# Mutating a nanobody against a PIN domain ribonuclease

The nanobody covers a helical face, an arginine-bearing loop and a neighbouring strand on a ribonuclease PIN domain-containing protein from Candidatus Diapherotrites. All structures and binding effects here are a prediction model's plausible estimates, not measurements.

Target: MIYILDAAALLNNESFRFEEGDRYYTTSGVLSEWRDVRSRILAQSGIAQGALIITDPCPVSIEITMEKAEQSGTRLGGNDISLIALAAEFHSRREKFIVLTDDYSVQNVLKKIGVEFRGVMHRKIKGHRSFKGQE

Starting nanobody: DVQLVESGGGLVQPGGSLRLSCAASGDISSILDTGWYRQAPGKQRELVATILSSGSTAYADSVKGRFTISRDNAKNTVYLQMNSLRPEDTAVYYCNAIILGPGRIAKLYWGQGTLVTVSS

Backbone model:
Amino acid sequence: MIYILDAAALLNNESFRFEEGDRYYTTSGVLSEWRDVRSRILAQSGIAQGALIITDPCPVSIEITMEKAEQSGTRLGGNDISLIALAAEFHSRREKFIVLTDDYSVQNVLKKIGVEFRGVMHRKIKGHRSFKGQE
Amino acid sequence: DVQLVESGGGLVQPGGSLRLSCAASGDISSILDTGWYRQAPGKQRELVATILSSGSTAYADSVKGRFTISRDNAKNTVYLQMNSLRPEDTAVYYCNAIILGPGRIAKLYWGQGTLVTVSS
Repeated sequence: MIYILDAAALLNNESFRFEEGDRYYTTSGVLSEWRDVRSRILAQSGIAQGALIITDPCPVSIEITMEKAEQSGTRLGGNDISLIALAAEFHSRREKFIVLTDDYSVQNVLKKIGVEFRGVMHRKIKGHRSFKGQE
Repeated sequence: DVQLVESGGGLVQPGGSLRLSCAASGDISSILDTGWYRQAPGKQRELVATILSSGSTAYADSVKGRFTISRDNAKNTVYLQMNSLRPEDTAVYYCNAIILGPGRIAKLYWGQGTLVTVSS
């Protein structure tokens, strides 16, 4: 499975591990939020193993995402915009993936663009209704 | 591609000081995270200190208050000022960096290491 990680995926989940057979992506902005020793060691280990890929969205994707965030009435920081823009790029390529985020403002924009997301503690949520917007 | 070159290691007495340098060169768009690790004989490599592009720093408990990590962006160089050195600080010190390349994909790079020996 492909996961796109918000900062909370490591910060708010002390038991987080890069699972074999899964692939993980995030942005340089999210990486910059992992300021504690544990999260930085885990991120470096993930990169060294090839499990975690740090990649940034293109400027056009960022512009489109900023417009969609404004249309939703949602105020988002630059790191959140970049994360959503990366997810939008994966979505436009019809990749099968899930965004891990607890941020309601991020989730609201993901709903509008039709991107599947889950909470950072629940990669698979039993009894939970996953939101999947219009494709 | 990218090279990291450490310098500044050597022999020093307990209580002494050393300053390590890690210079990055090559095809660099942005240095996202730089850090110092150390490995004593027979032990696993351990984190010493890191600095993010934002300037945010983190330190292992064993070195807090004695070691300071800093960065000179103009030189693409990261420093580790080591004060009040102890025999247990003896190790090979490695720098590493997470560096965003021209393709907007980051990679992890390691230096060759520099030996620090703290002995009377």

Residues are numbered sequentially along each chain, not by an antibody scheme. Each step mutates the baseline, the best design so far, and is compared with it. Mutations carry forward only where stated.

## Contacts around the target's helices

L32N+L52D+Y59V is predicted to be severely damaging. In the baseline, CDR1 Leu32 rests against target Ser28 and Leu31, CDR2 Leu52 covers target Ser32, Arg35 and Arg40, and binder Tyr59 grazes target Val37. The variant cannot be placed reliably, perhaps because two polar side chains replace hydrophobic packing.

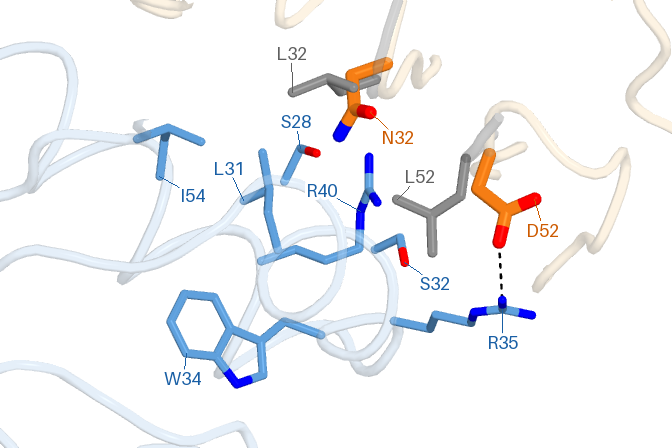
L52D and L32N near target Ser28, Leu31, Arg35 and Arg40, with old side chains gray, new ones orange and target residues blue. The close-ups each come from a single predicted structure, whose polar contacts are dashed; the discussion ignores those that don't recur across predictions.

For L32V+A58L+L108Y, the prediction is also strongly damaging. The step shortens binder Leu32, enlarges CDR2 Ala58 beside target Arg35, Val37 and Arg40, and puts a ring where CDR3 Leu108 meets target Ala48. No dependable binding mode emerges to show which change matters.

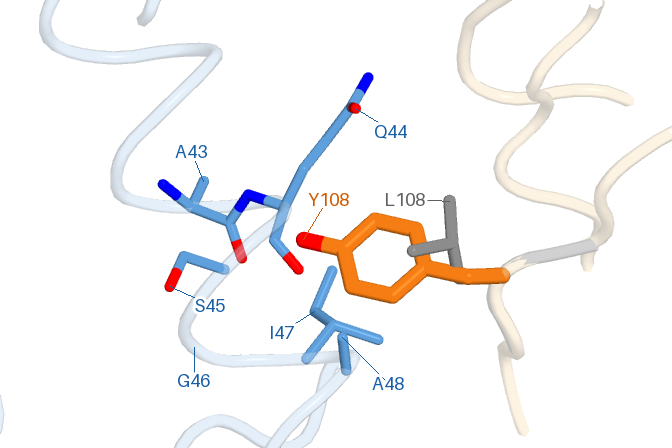
L108Y, overlaid on the baseline pose, near target Ile47 and Ala48.

N96D+L108N is predicted to be highly damaging. CDR3 Asp96 keeps the hydrogen bond that asparagine makes to target Gln44, while binder Asn108 only brushes target Ile47 and Ala48. Lost nonpolar contact or the added charge could be responsible.

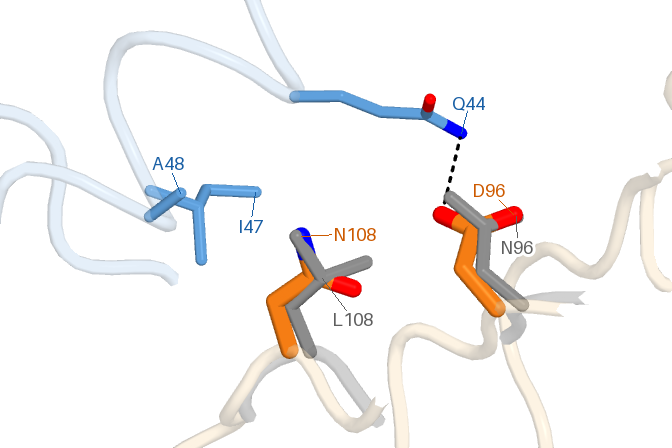
L108N and N96D beside target Gln44, Ile47 and Ala48.

The step D33T+I105L+L108F is expected to be severely damaging. CDR1 Asp33 originally forms a salt bridge with target Arg40 and a hydrogen bond to Gln44, while CDR3 Ile105 skims the target strand. Threonine removes the charge and phenylalanine adds bulk near target Ala48, but the resulting complex is too uncertain to interpret.

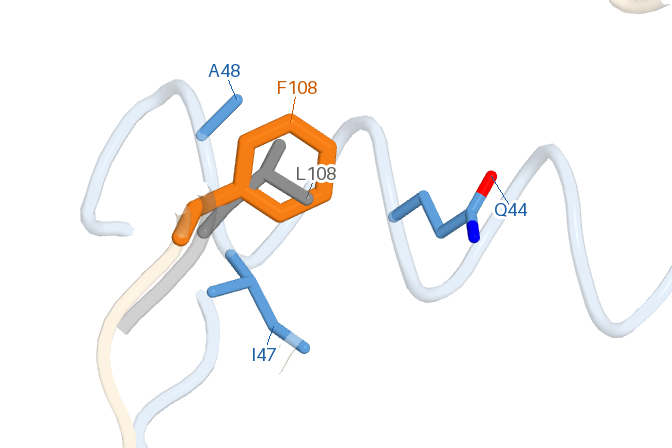
L108F near target Gln44, Ile47 and Ala48.

Together, T50S+I98Y are predicted to be very damaging. CDR2 Thr50 hydrogen-bonds to target Arg40 in the baseline, and CDR3 Ile98 sits against target Leu31 and Ile47. The variant has no trustworthy placement; a large, polar-tipped ring may fit that aliphatic patch poorly.

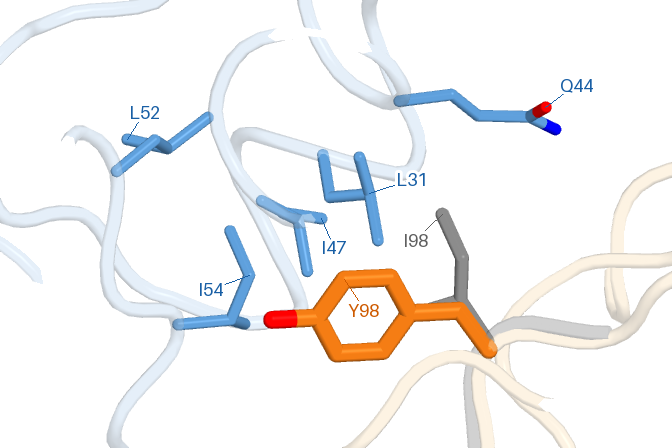
I98Y, overlaid on the baseline pose, among target Leu31, Gln44, Ile47 and Ile54.

A strongly damaging result is likewise predicted for Y59L+N96G+I98F. Glycine removes the side chain that bonds to target Gln44, phenylalanine brings a ring to the target's Leu31 patch, and leucine replaces the tyrosine near target Val37. With the docking unresolved, their effects cannot be separated.

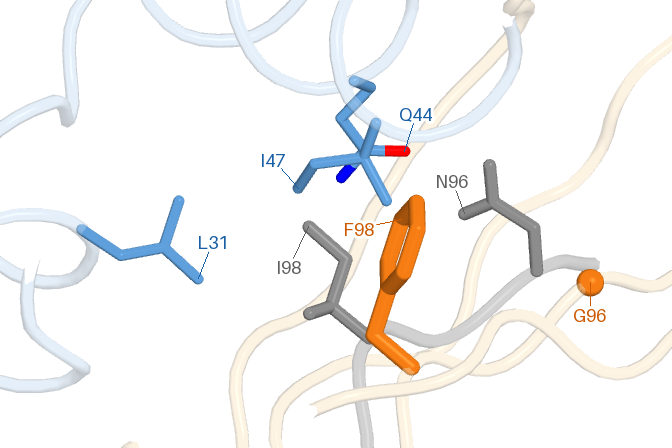
I98F and N96G beside target Leu31, Gln44 and Ile47.

D33Y+L52I+I105N is predicted to be severely damaging. Binder Tyr33 lies against target Arg40 without aspartate's salt bridge or bond to Gln44, and binder Ile52 loses target Arg35. Binder Arg104 gives up packing against target Asp56 and Cys58 for a salt bridge with Glu89. New hydrogen bonds, from binder Asn105 to target Thr55 and binder Ser56 to target Arg40, apparently do not compensate.

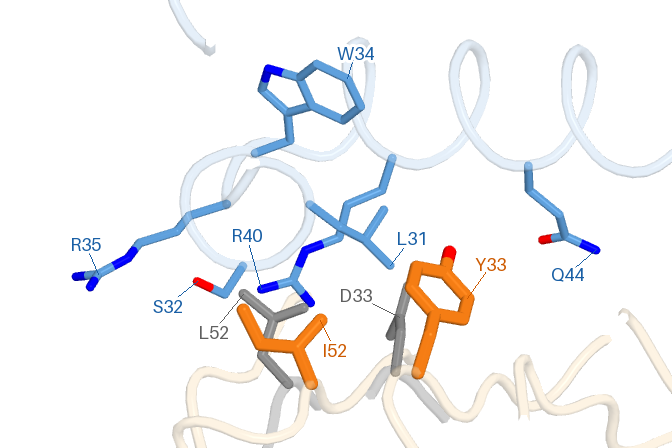
L52I and D33Y near target Ser32, Arg35, Arg40 and Gln44.

## The target's strand and arginine patch

The prediction for I98L+A106G+L108E is damaging, though less severely. Binder Leu98 trades target Leu31 for Ile54, and binder Glu108 shifts from target Ala48 to Ile47. CDR3 Gly106 keeps the backbone hydrogen bond with target Ile54 but loses alanine's packing there. Binder Leu32, Tyr37 and Leu52 also shed contacts, suggesting a looser fit overall.

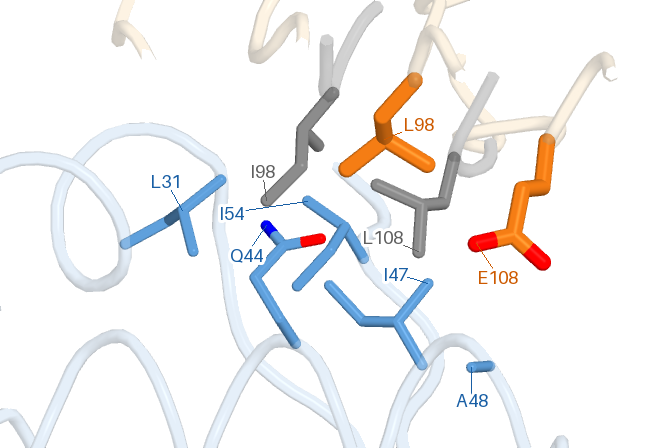
I98L and L108E near target Leu31, Ile47, Ala48 and Ile54.

L52Q+S56D+L108Y is expected to be highly damaging. Binder Leu52 and Ser56 both lean on target Arg35 in the baseline. Aspartate could in principle pair with that arginine, but the variant, which also replaces two interface leucines, yields no reliable complex.

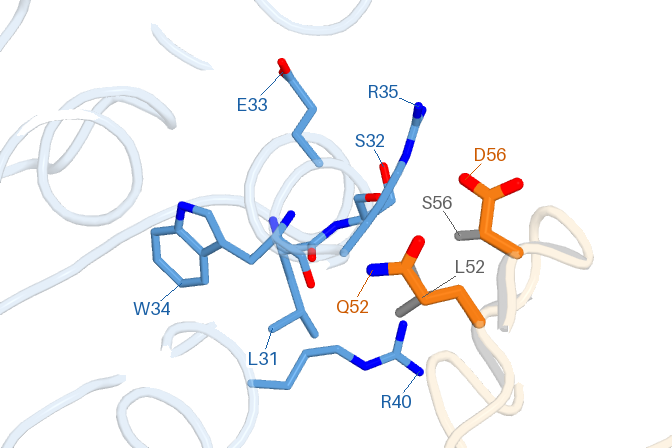
L52Q and S56D, overlaid on the baseline pose, near target Ser32, Arg35 and Arg40.

A58S+Y59F is predicted to be strongly damaging. Binder Ser58 retains only a faint contact with target Arg35, and Phe59 has no consistent partner. Binder Thr50 gains packing against target Arg40, but target Gln44 loses its bond to binder Asp33 and its packing with framework Tyr37, while framework Leu47 leaves target Ile41. Adding one hydroxyl and removing another seems enough to disturb distant contacts.

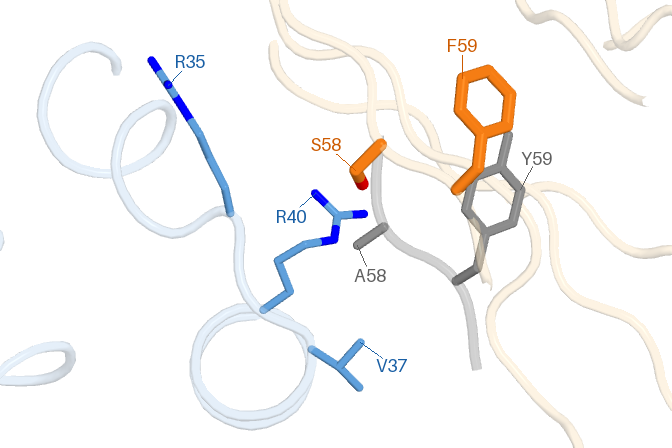
A58S and Y59F beside target Arg35, Val37 and Arg40.

With I98Y+L108W, the predicted effect is again severely damaging. Large aromatics replace the aliphatic residues facing target Leu31, Ile47 and Ala48. Crowding is plausible, although the modelled arrangement is too doubtful to confirm it.

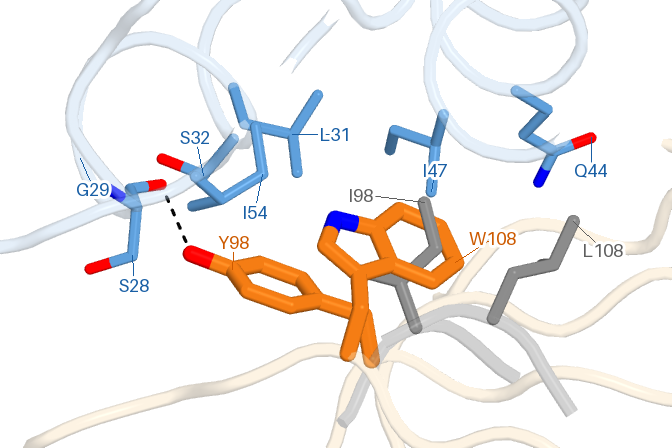
I98Y and L108W near target Leu31, Gln44, Ile47 and Ile54.

L32Y+L52D+R104W is predicted to be very damaging. In the baseline, CDR3 Arg104 makes backbone-mediated hydrogen bonds with target Thr55 and Asp56 and lies along Asp56 and Cys58. The variant finds no convincing orientation, which could reflect the rigid tryptophan or the loss of either leucine.

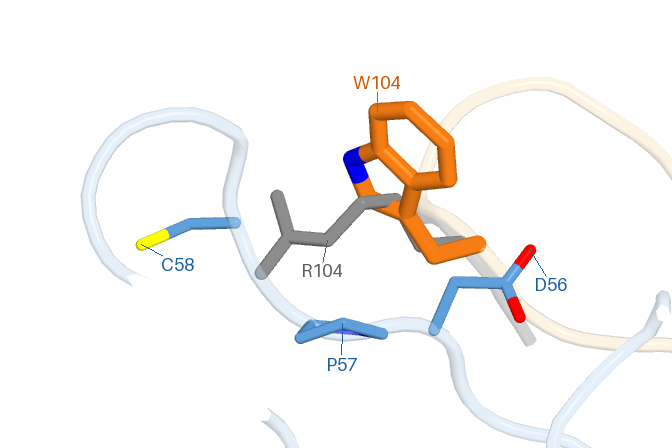
R104W beside target Asp56, Pro57 and Cys58.

S54D+S56T+A58I is predicted to be advantageous and becomes the baseline. In CDR2, Asp54 forms a salt bridge with target Arg35 where serine had no stable partner, and Thr56 preserves the contact with that arginine. Binder Ile58 turns alanine's glancing contacts into packing against target Arg35 and Arg40. Arginine offers both a charged tip and an aliphatic stem, which may explain why this mixture suits it. The gains apparently outweigh losing binder Leu32's contact with target Leu31 and the hydrogen bonds of binder Asp33 and Thr50 to target Gln44 and Arg40, respectively.

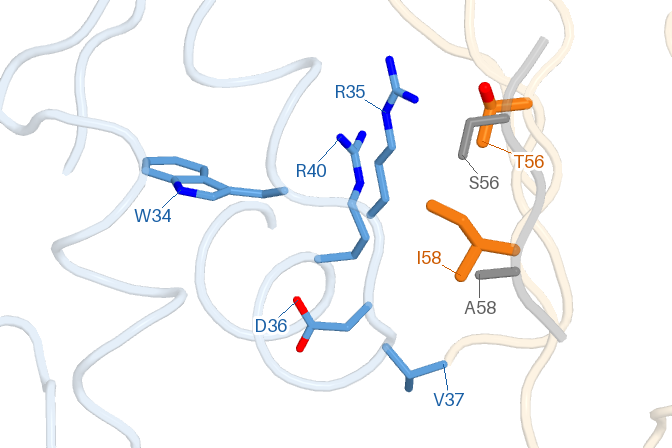
A58I and S56T near target Arg35, Val37 and Arg40.

Against this baseline, L52Q+I58Q+I98T is expected to be severely damaging. Polar residues replace the hydrophobic ones covering target Ser32, the two arginines and Leu31, respectively. The nanobody's position becomes uncertain, consistent with a need for nonpolar packing at one or more of these sites.

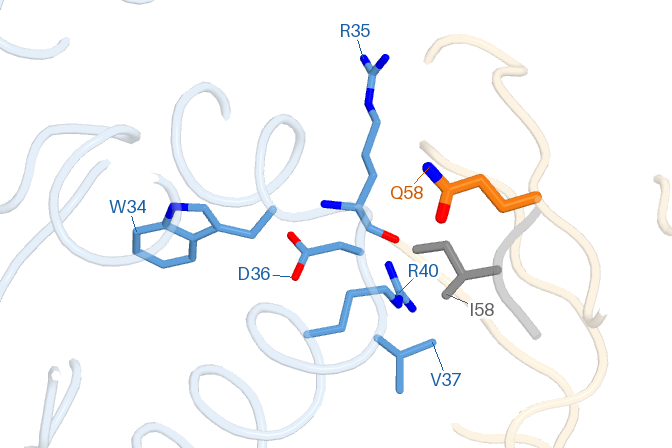
I58Q near target Arg35, Val37 and Arg40.

## CDR1 and the interface rim

L32V+Y59K+L108T is predicted to be highly damaging. Binder Val32 still meets target Ser28, and binder Lys59 still grazes target Val37. Binder Thr108 keeps target Ile47 but loses Ala48, and binder Arg104 loses packing against target Asp56. These modest changes do not fully explain so large an effect.

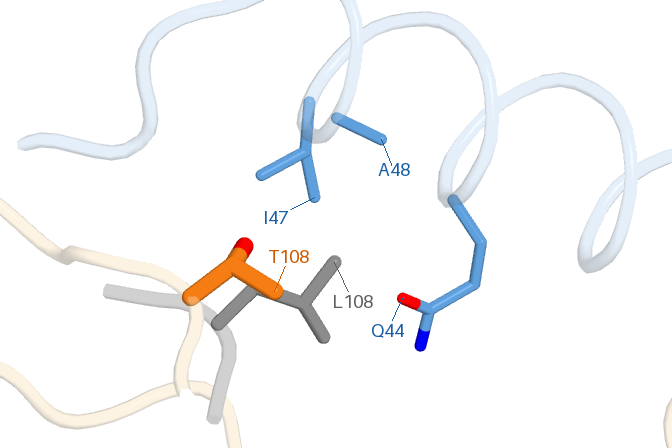
L108T beside target Gln44, Ile47 and Ala48.

For S30R+D33S, the prediction is advantageous, and both mutations are kept. CDR1 Arg30 lightly reaches target Ser28 and Asp56, where serine made no lasting contact. Binder Ser33 replaces the salt bridge to target Arg40 with a hydrogen bond. A charge at position 33 therefore seems dispensable in this background, although the contacts do not reveal which mutation brings the gain.

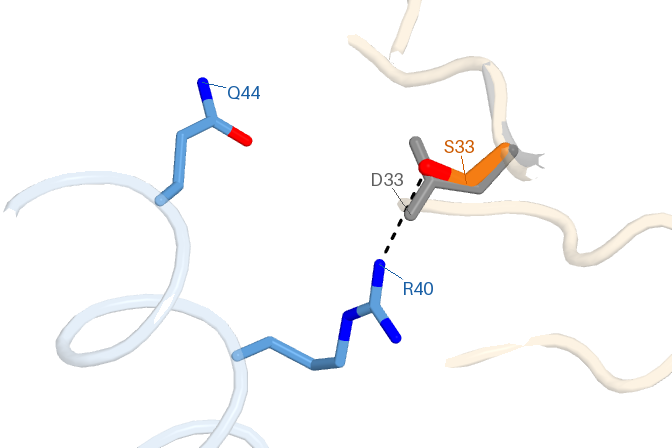
D33S beside target Arg40 and Gln44.

## The assembled interface

The best design carries S30R+D33S+S54D+S56T+A58I, a combination predicted to be strongly advantageous over the start, with a confidently modelled interface.

Final nanobody: DVQLVESGGGLVQPGGSLRLSCAASGDISRILSTGWYRQAPGKQRELVATILSDGTTIYADSVKGRFTISRDNAKNTVYLQMNSLRPEDTAVYYCNAIILGPGRIAKLYWGQGTLVTVSS

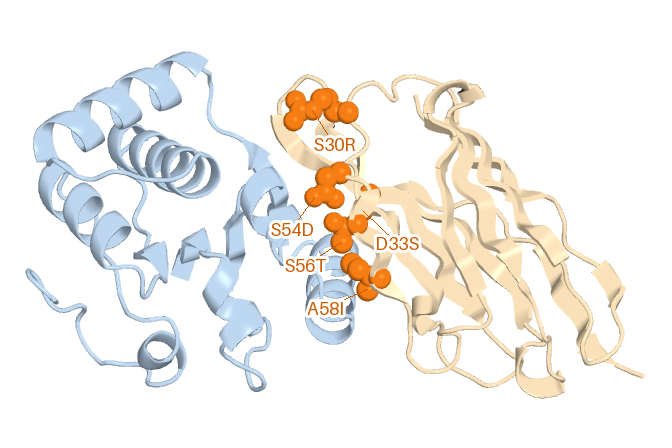
The final complex, with the target pale blue, the binder pale orange and side chains that differ from the start as orange spheres.

Because every step combines mutations, preferences at single positions are inferences. Around target Arg35 and Arg40, the predictions favor an acid at binder position 54, threonine at 56, a branched hydrophobic residue at 58 and a small hydrogen-bonding residue at 33, accompanied by arginine at 30 on the rim.

They also favor keeping the binder's aliphatic contacts: Leu32 against target Ser28, Ile98 against target Leu31 and Leu108 against target Ala48. Binder Asn96 holds target Gln44, while binder Arg104 and Ala106 bond along target Ile54 to Asp56. Framework Tyr37 and Leu47, never mutated here, complete the interface at target Gln44, Val37 and Ile41.

The predictions disfavor combinations that put aromatic or polar residues at binder positions 32, 98 or 108, make Leu52 polar, or replace Tyr59 despite its slight contact. Overall, they favor building around the target's arginines while leaving CDR3 intact.